Exposed tyrosines and a leucine lying among charged side chains pose a mixed problem: a binder has to cover the nonpolar surfaces while leaving nearby charges and backbone groups with partners or access to water. Here that surface belonged to a FAS1 domain of bovine transforming growth factor-beta-induced protein ig-h3, and the binder was an antibody Fv. Every structure and every effect on binding came from computational prediction, and none was measured.

Target sequence: SAKTLFELAADSDVSTAIDLFRQAGLSSHLSGNERLTLLAPMNSVFKDGTPPINARTKNLLLNHMIKDQLASKYLYHGQTLDTLGGRKLRVFVYRNSLCIENSCIAAHDKRGRYGTLFTMDRML

Starting antibody: VH: QVQLQESGPGLVKPSQTLSLTCSFSGFSLSTNNHIFGWIRQPSGKGLEWLAHIYPDDRKYYNPSLKSRLTISKDTSKNQVSLKITSVTAADTAVYFCARGGAAGLYFESWGQGTLVTVSS VL: DIQMTQSTSSLSASVGDRVTITCRASQSISDDLNWYQQKPGKAVKLLIYWASNLQSGVPSRFSGSGSGTDYTLTISSLQQEDFATYFCQQEYDRSLTFGQGTKLEIK

Folding the sequences together gives this model.
């Protein structure tokens, strides 16, 4: 059986990001049956601390959730991605990296039930 | 509601070019990130993938047919097309167009298919 | 090309039966395996994508499983409307291939 985004995250060194989603009241997106891709910053991104929880941070976190399940092999340079936060994010394909805005993917295509997890090297 | 409709000639003579068009309703090619494909099925046989086209216009073809196939899209007409040159009786089949998921080649919406018969 | 083999071309079962249909890839395909249902006179319908994900609107009696080279589609309690032909399809490489199909006949 396929894992939820919460279950995928447990094995992916993104616990700090997941705690931020919980604190912001966004946990339902991580365990539901909504087709999503989570762009989760790795724990190392937060070594100097986490942002405070407020409306700005909640919207920022929603901008880490892409509408629908992505697969990295189909992403293309210049593609725009719709987020739950309303921001459109742009894909940049480089010779040795695949990035969404200024945040590059560390691990991609961790597939679960209705969700896909990408781990990221920066907060968006 | 997303709907796909194939349009084709019905009957084509050997050596001619077969032209197929897929028209869409319920979405616009200019604003979507879906991959579109053409699949055919000869009578009593299985499904055979022919070609697909990406939102950024990259194109991939079945290697066994590659030299005879051309897939294209026309965003102003909201259509995807397939041409097959130099047809023979082996090209007689029902032809389907299909739309993939948002970023995948799992074809979640299919047309009803259009029969093309290659005969003298 | 990655060859997809459905070893059973036809099988018969009764309403209420548990049915499994198998699909084998000629190489590992990392769960890039989709299942379709085809009924005469109807559009082809996606059932399962990426080996085990149930497509929206598909009854929960359908499930997919497997990994590597070996995949299965299961119908937990066969219904009259499940009479159809079932195809697997890989999307691991960009040269897509389908299995030859398994026709399910309801007694």
């Amino acid at each position: 059986s396929a894992k939820t985004l919460f279950e995928l995250a447990a094995d992916s060194d993104v616990s700090t990001a997941i705690d931020l989603f919980r604190q912001a009241g966004l946990s339902s997106h991580l365990s539901g049956n909504e087709r999503l891709t989570l762009l989760a910053p790795m724990n190392s991104v937060f070594k100097d601390g986490t942002p405070p929880i407020n409306a700005r941070t909640k919207n920022l976190l929603l901008n880490h959730m892409i509408k629908d399940q992505l697969a990295s092999k189909y992403l293309y340079h210049g593609q725009t991605l719709d987020t739950l936060g309303g921001r459109k994010l742009r894909v940049f394909v480089y010779r040795n990296s695949l990035c969404i805005e200024n945040s590059c993917i560390a691990a991609h295509d961790k597939r679960g039930r209705y969700g896909t997890l990408f781990t990221m090297d920066r907060m968006l | 509601q997303v709907q796909l409709q194939e349009s084709g000639p019905g009957l084509v003579k050997p050596s001619q070019t077969l032209s197929l068009t897929c028209s869409f309703s319920g979405f616009s090619l200019s604003t979507n990130n879906h991959i579109f494909g053409w699949i055919r099925q000869p009578s009593g046989k299985g499904l055979e993938w022919l070609a697909h086209i990406y939102p950024d216009d990259r194109k991939y073809y079945n290697p066994s047919l590659k030299s005879r196939l051309t897939i294209s899209k026309d965003t102003s007409k909201n259509q995807v097309s397939l041409k097959i040159t130099s047809v023979t009786a082996a090209d007689t089949a029902v032809y389907f167009c299909a739309r993939g998921g948002a970023a995948g080649l799992y074809f979640e919406s299919w047309g009803q298919g259009t029969l093309v018969t290659v005969s003298s | 090309d990655i060859q997809m083999t459905q070893s059973t071309s036809s099988l018969s079962a009764s309403v209420g039966d548990r049915v499994t249909i198998t699909c084998r890839a000629s190489q590992s395909i990392s769960d890039d395996l989709n299942w379709y249902q085809q009924k005469p006179g109807k559009a082809v319908k996606l059932l399962i994508y990426w080996a085990s994900n149930l497509q929206s609107g598909v009854p929960s009696r359908f499930s997919g499983s497997g990994s590597g080279t070996d995949y299965t589609l299961t119908i937990s309690s066969l219904q009259q409307e499940d009479f159809a032909t079932y195809f697997c399809q890989q999307e691991y490489d960009r040269s897509l291939t389908f299995g030859q199909g398994t026709k399910l006949e309801i007694k």

Numbering runs sequentially along each chain and follows no antibody scheme. Antibody residues are marked heavy or light.

In the starting model, target Y74 lay against heavy I35, Y54 and L105 and hydrogen bonded to light E91, while target Y76 met heavy N33, P55 and D56. Light W50 rested on target Q69, A71 and R111. Salt bridges joined light D32 to target K73 and R111, and heavy E108 to target R35. Each step was built on, and compared with, the best design so far, called the incumbent.

Step 1 combined heavy I35A, heavy D56V and light S52I, and ranked lower. The shortened heavy A35 no longer reached target Y74. Heavy V56 still touched target Y76, but heavy N33 and P55 lost their contacts with that tyrosine. New contacts, including light I52 against target A2, apparently could not make up for the looser hold on both rings.

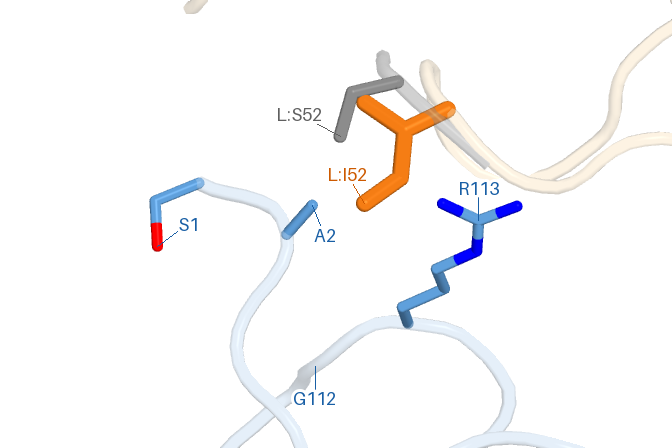
Light S52I is shown near target A2, G112 and R113, with the old side chain gray, the new one orange and target residues blue. These views use one predicted model apiece and draw its polar contacts as dashes; the description keeps to bonds found in a majority of the models.

In step 2, heavy Y54L, D56G and A103F left predicted binding essentially unchanged. Heavy F103 in CDR-H3 spread beyond the alanine's contact with target L70 to reach D68, Q69, L75 and L81, and heavy L54 stayed against target Y74. Heavy G56, however, only grazed target Y76, which also lost its bond to heavy N33. Gains and losses may have cancelled.

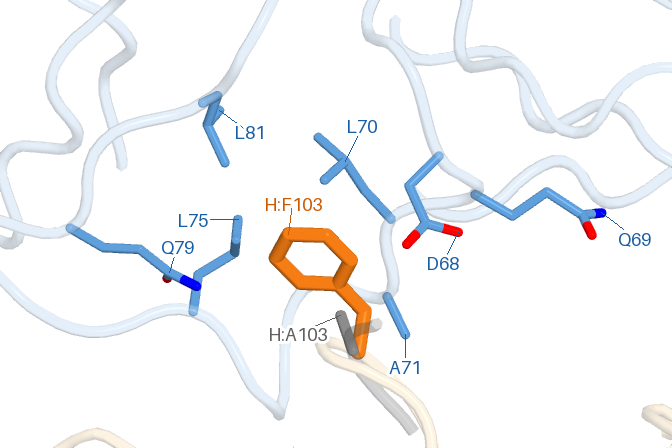
Heavy A103F is shown with target D68, Q69, L70, L75 and L81.

Heavy A103T, light N53T and light R94E, in step 3, were predicted to be deleterious. Heavy T103 added hydrogen bonds to the backbone of target Q69 and A71, while light T53 traded target Q69 and G112 for the backbone of R113. Light E94 lost the arginine's bond to the target K73 backbone, plausibly because a carboxylate cannot replace a hydrogen-bond donor.

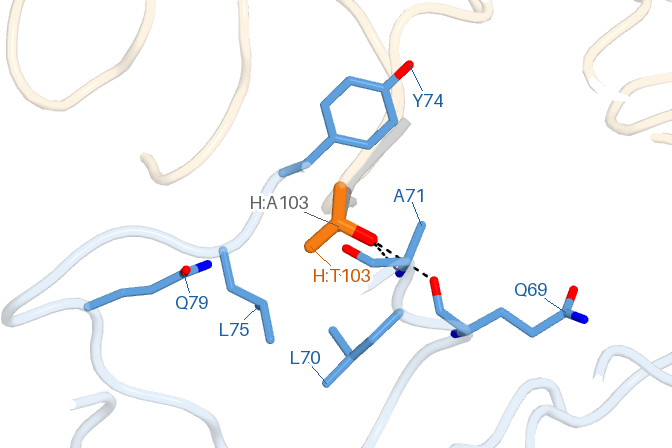
Heavy A103T is shown beside target Q69, L70 and A71.

Step 4 tried heavy D56N alone, which was predicted to be neutral. The similarly sized amide lay against target Y76 as the acid had. Elsewhere, heavy A103 shifted from target L70 to Y74, and hydrogen bonds from light N53 and R94 disappeared without evident cost.

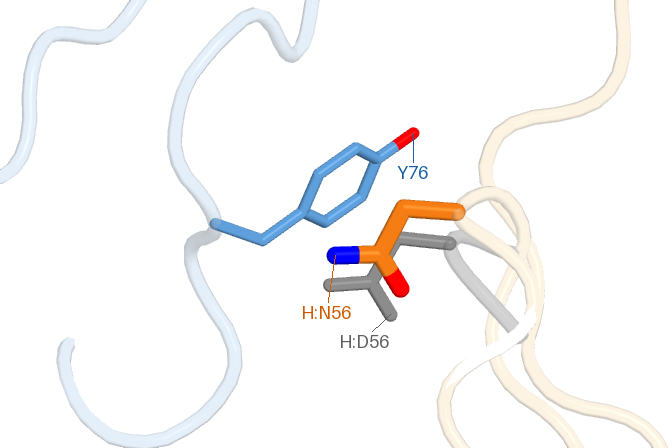
Heavy D56N is shown next to target Y76.

With heavy N33Q in step 6's preceding trial still untested, step 5 made heavy N33S, A102H and L105F, and ranked far lower. Heavy S33 lost the asparagine's hydrogen bonds to target Y76 and the T80 backbone, and the light chain lost backbone bonds from N53 to target G112 and from R94 to target K73. Heavy H102 gained bonds to target D68 and Q79, and heavy F105 remained on target Y74. The losses may have mattered, but no single change could be blamed.

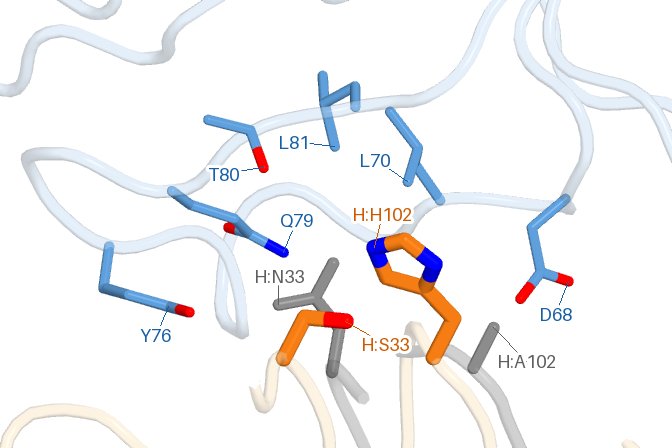
Heavy A102H and N33S are shown with target D68, Y76, Q79 and T80.

Predicted binding was about unchanged by heavy N33Q in step 6. The longer CDR-H1 amide gave up target Y76, kept the T80 backbone and added bonds to the Q79 and T80 side chains. This suggested that the bond to target Y76 was replaceable. The starting design remained the incumbent.

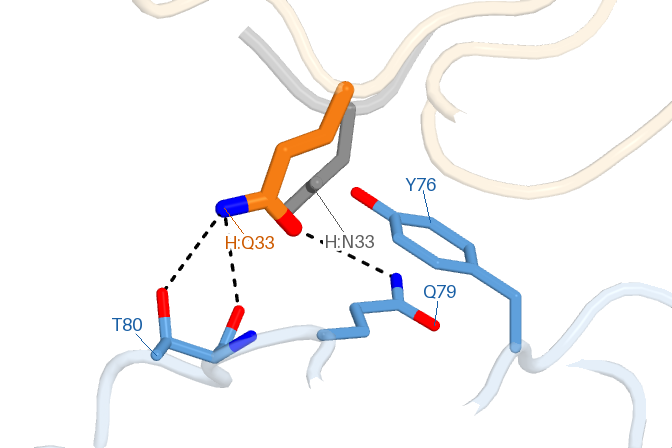
Heavy N33Q is shown among target Y76, Q79 and T80.

Step 7 introduced heavy G104D with light N53Q and L54S, and predicted binding was greatly reduced. Previously, heavy G104 had skimmed target Y74, light L54 had skimmed target Y114, and light N53 had bonded to target Q69 and G112. The variant could not be placed reliably on the target, so its contacts offered no explanation.

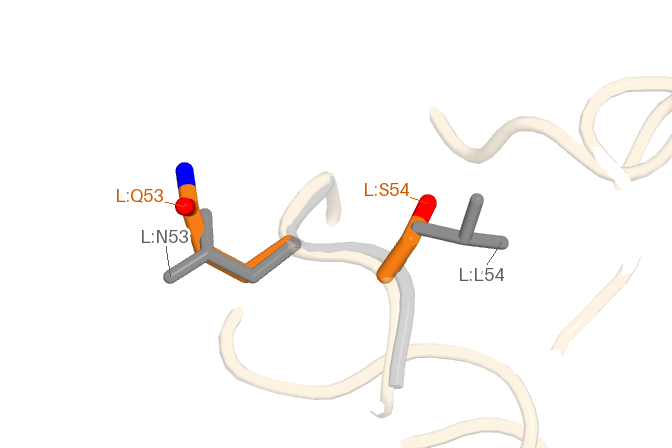
Light N53Q and L54S are shown with the old binder laid onto the new pose and no target residue near enough to draw.

Heavy H34S, Y54F and A102I ranked slightly higher in step 8, and all were carried forward. Heavy F54 kept the contact with target Y74, suggesting that the antibody's hydroxyl was dispensable. Heavy I102 exchanged the alanine's contact with target D68 for glancing touches on K67, D68, L70, Y74 and Q79, while heavy position 34 made no stable contact before or after. These shifts did not clearly explain the small gain.

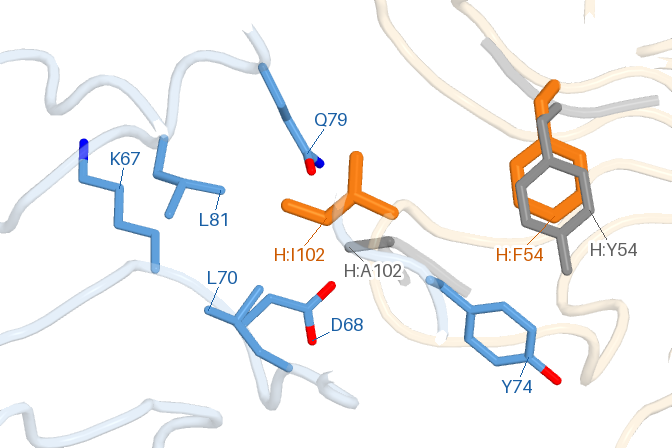
Heavy A102I and Y54F are shown with target K67, D68, L70, Y74 and Q79.

In step 9, light W50Y, S52K and Q55W in CDR-L2 reduced predicted binding. The smaller ring of light Y50 kept target Q69 and R111 but lost A71, and light K52 dropped a hydrogen bond that the incumbent's serine made to the target S1 backbone. These losses may have outweighed the new packing of light W55 against target R35.

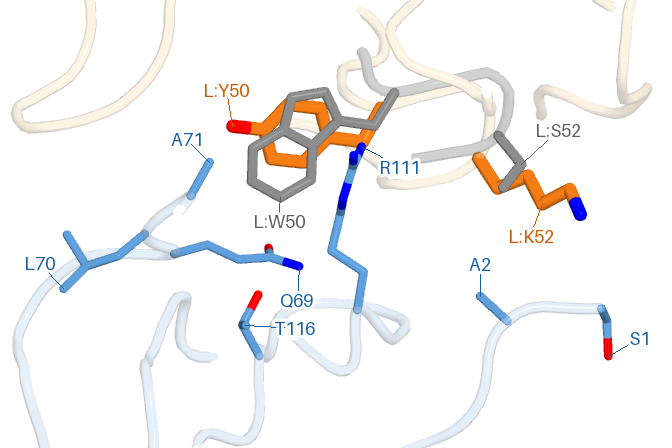
Light W50Y and S52K are shown with target S1, Q69, A71 and R111.

Step 10, comprising heavy G104S, heavy Y106F and light R94L, was predicted to be beneficial and became the incumbent. Heavy F106 lay against target R35 where the tyrosine had hydrogen bonded to it. Light L94 gave up the bond to the target K73 backbone but stayed on Y74, which heavy position 104 still only brushed. The backbones of heavy I102 and A103 gained bonds to target D68 and A71, respectively. Nonpolar packing and a better seated CDR-H3 may both have helped, although no change was isolated.

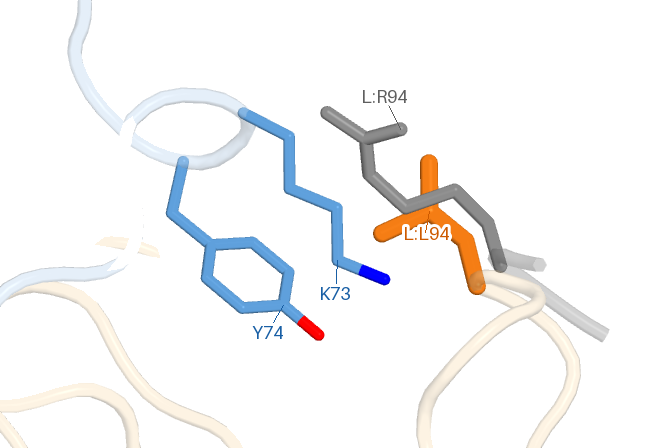
Light R94L is shown beside target K73 and Y74.

Heavy G101Y, light D32E and light W50Q made up step 11, which ranked far lower. No trustworthy complex emerged. In the incumbent, light D32 had paired with target K73 and R111, light W50 had covered target Q69, L70, A71 and R111, and heavy G101 had just reached target D68. Altered salt-bridge geometry, lost aromatic surface and crowding at the glycine were all possible causes.

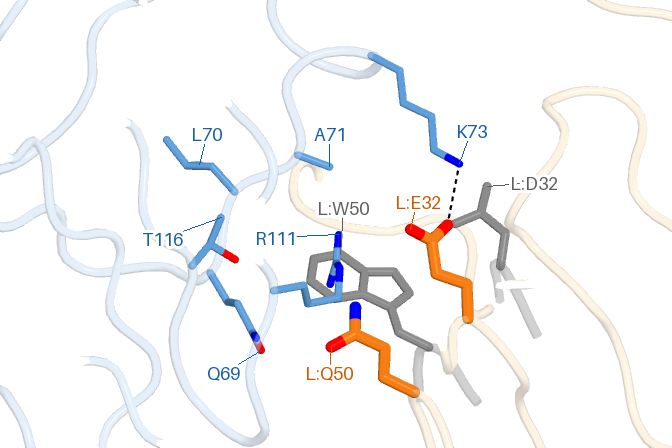
Light W50Q and D32E are shown with target Q69, A71, K73 and R111.

For step 12, heavy F54D, heavy D56E and light E91D were predicted to be strongly deleterious. The binding geometry was again too uncertain to interpret. Heavy F54 and D56 had rested on target Y74 and Y76, respectively, and light E91 had bonded to target K73 and Y74. Replacing a ring with a charge and shortening the glutamate could have dismantled the pocket around target Y74.

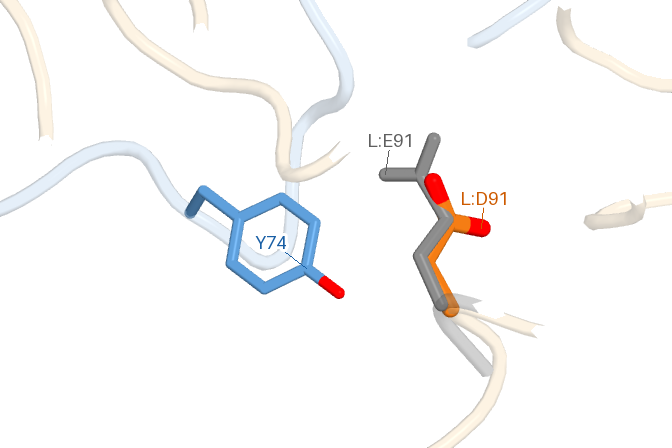
Light E91D is shown with target Y74.

Step 13 brought heavy P55V, light Q55Y and light Y92H, and ranked lower. Heavy V55 still met target Y76, and light H92 kept its backbone bond to target K73. Light Y55, however, lost the glutamine's hydrogen bond to target R35. Target D68 also parted from heavy I102 and lay near heavy E108, a potentially repulsive pairing of acids.

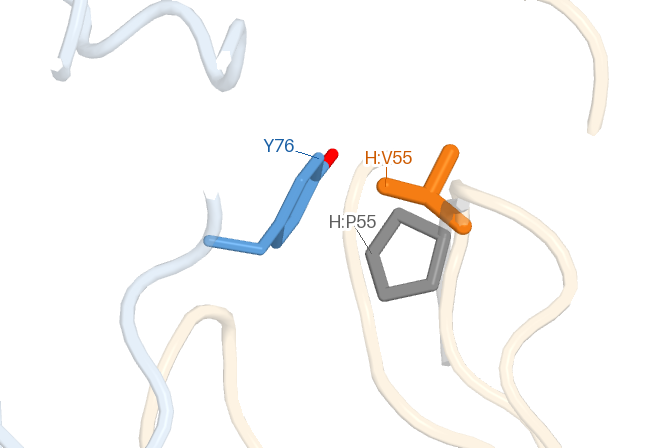
Heavy P55V is shown against target Y76.

Heavy S104Y, in step 14, was predicted to be neutral and was not kept. Where the serine had brushed target Y74, the tyrosine packed against and hydrogen bonded to target D68. Heavy I102 lost its own hold on that aspartate, so one interaction seemed simply to replace another.

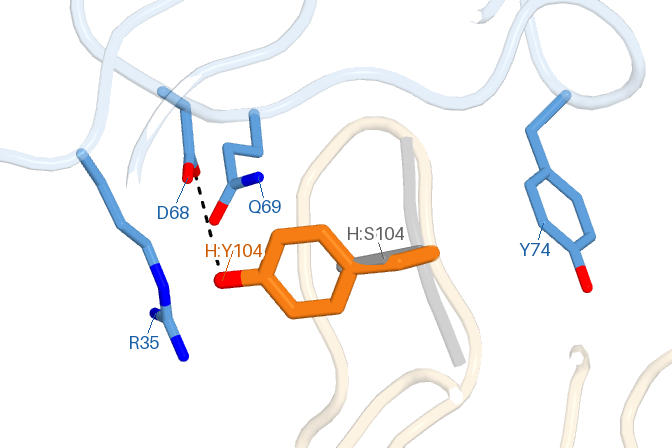
Heavy S104Y is shown with target R35, D68, Q69 and Y74.

Step 15 repeated heavy D56N on the current incumbent, and predicted binding improved slightly, so it was retained. Both side chains lay against target Y76, leaving the gain unexplained by contacts. A neutral amide may be cheaper to shield from water than an acid, but since the same change was neutral in step 4, any advantage appeared small and dependent on context.

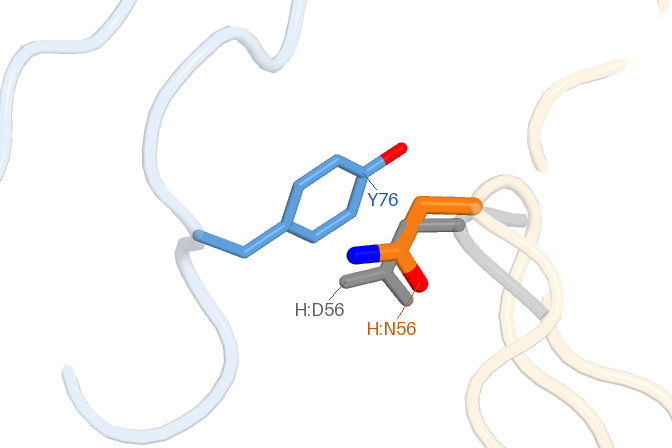
Heavy D56N is shown alongside target Y76.

The best design overall thus carried heavy H34S, Y54F, D56N, A102I, G104S and Y106F, with light R94L. It ranked far higher than the start, and its interface was predicted with confidence.

Final antibody: VH: QVQLQESGPGLVKPSQTLSLTCSFSGFSLSTNNSIFGWIRQPSGKGLEWLAHIFPNDRKYYNPSLKSRLTISKDTSKNQVSLKITSVTAADTAVYFCARGGIASLFFESWGQGTLVTVSS VL: DIQMTQSTSSLSASVGDRVTITCRASQSISDDLNWYQQKPGKAVKLLIYWASNLQSGVPSRFSGSGSGTDYTLTISSLQQEDFATYFCQQEYDLSLTFGQGTKLEIK

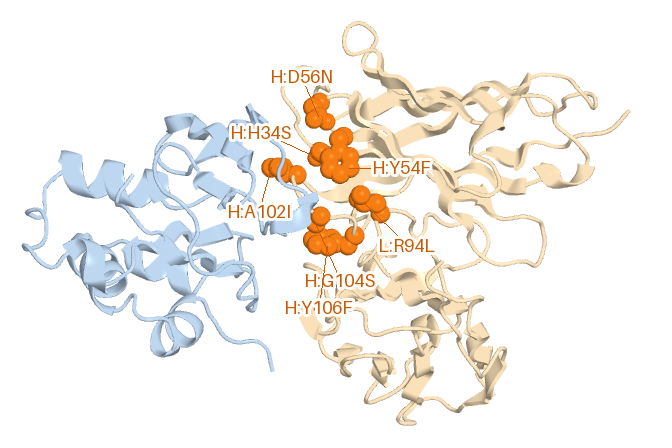
The whole final complex is shown with the target pale blue, the binder pale orange and side chains that differ from the start as orange spheres.

The predictions favored a largely nonpolar enclosure for target Y74, made of heavy F54, heavy L105 and light L94, with light E91 supplying hydrogen bonds. Target Y76 was covered by the uncharged heavy F54, P55 and N56. Heavy I102 and A103 offered aliphatic surface to target L70 and backbone bonds to D68 and A71. The target's basic residues were met by acids next to aromatic rings: light D32 and W50 around target K73 and R111, and heavy E108, heavy F106 and light Y49 at target R35, joined by the amide of light Q55.

The predictions disfavored combinations that shrank light W50 or heavy I35, altered the length of light D32 or E91, or put acids at heavy 54, heavy 104 or light 94, although none of these changes was tested alone. Added contacts did not reliably improve predicted binding when existing ones were lost in exchange.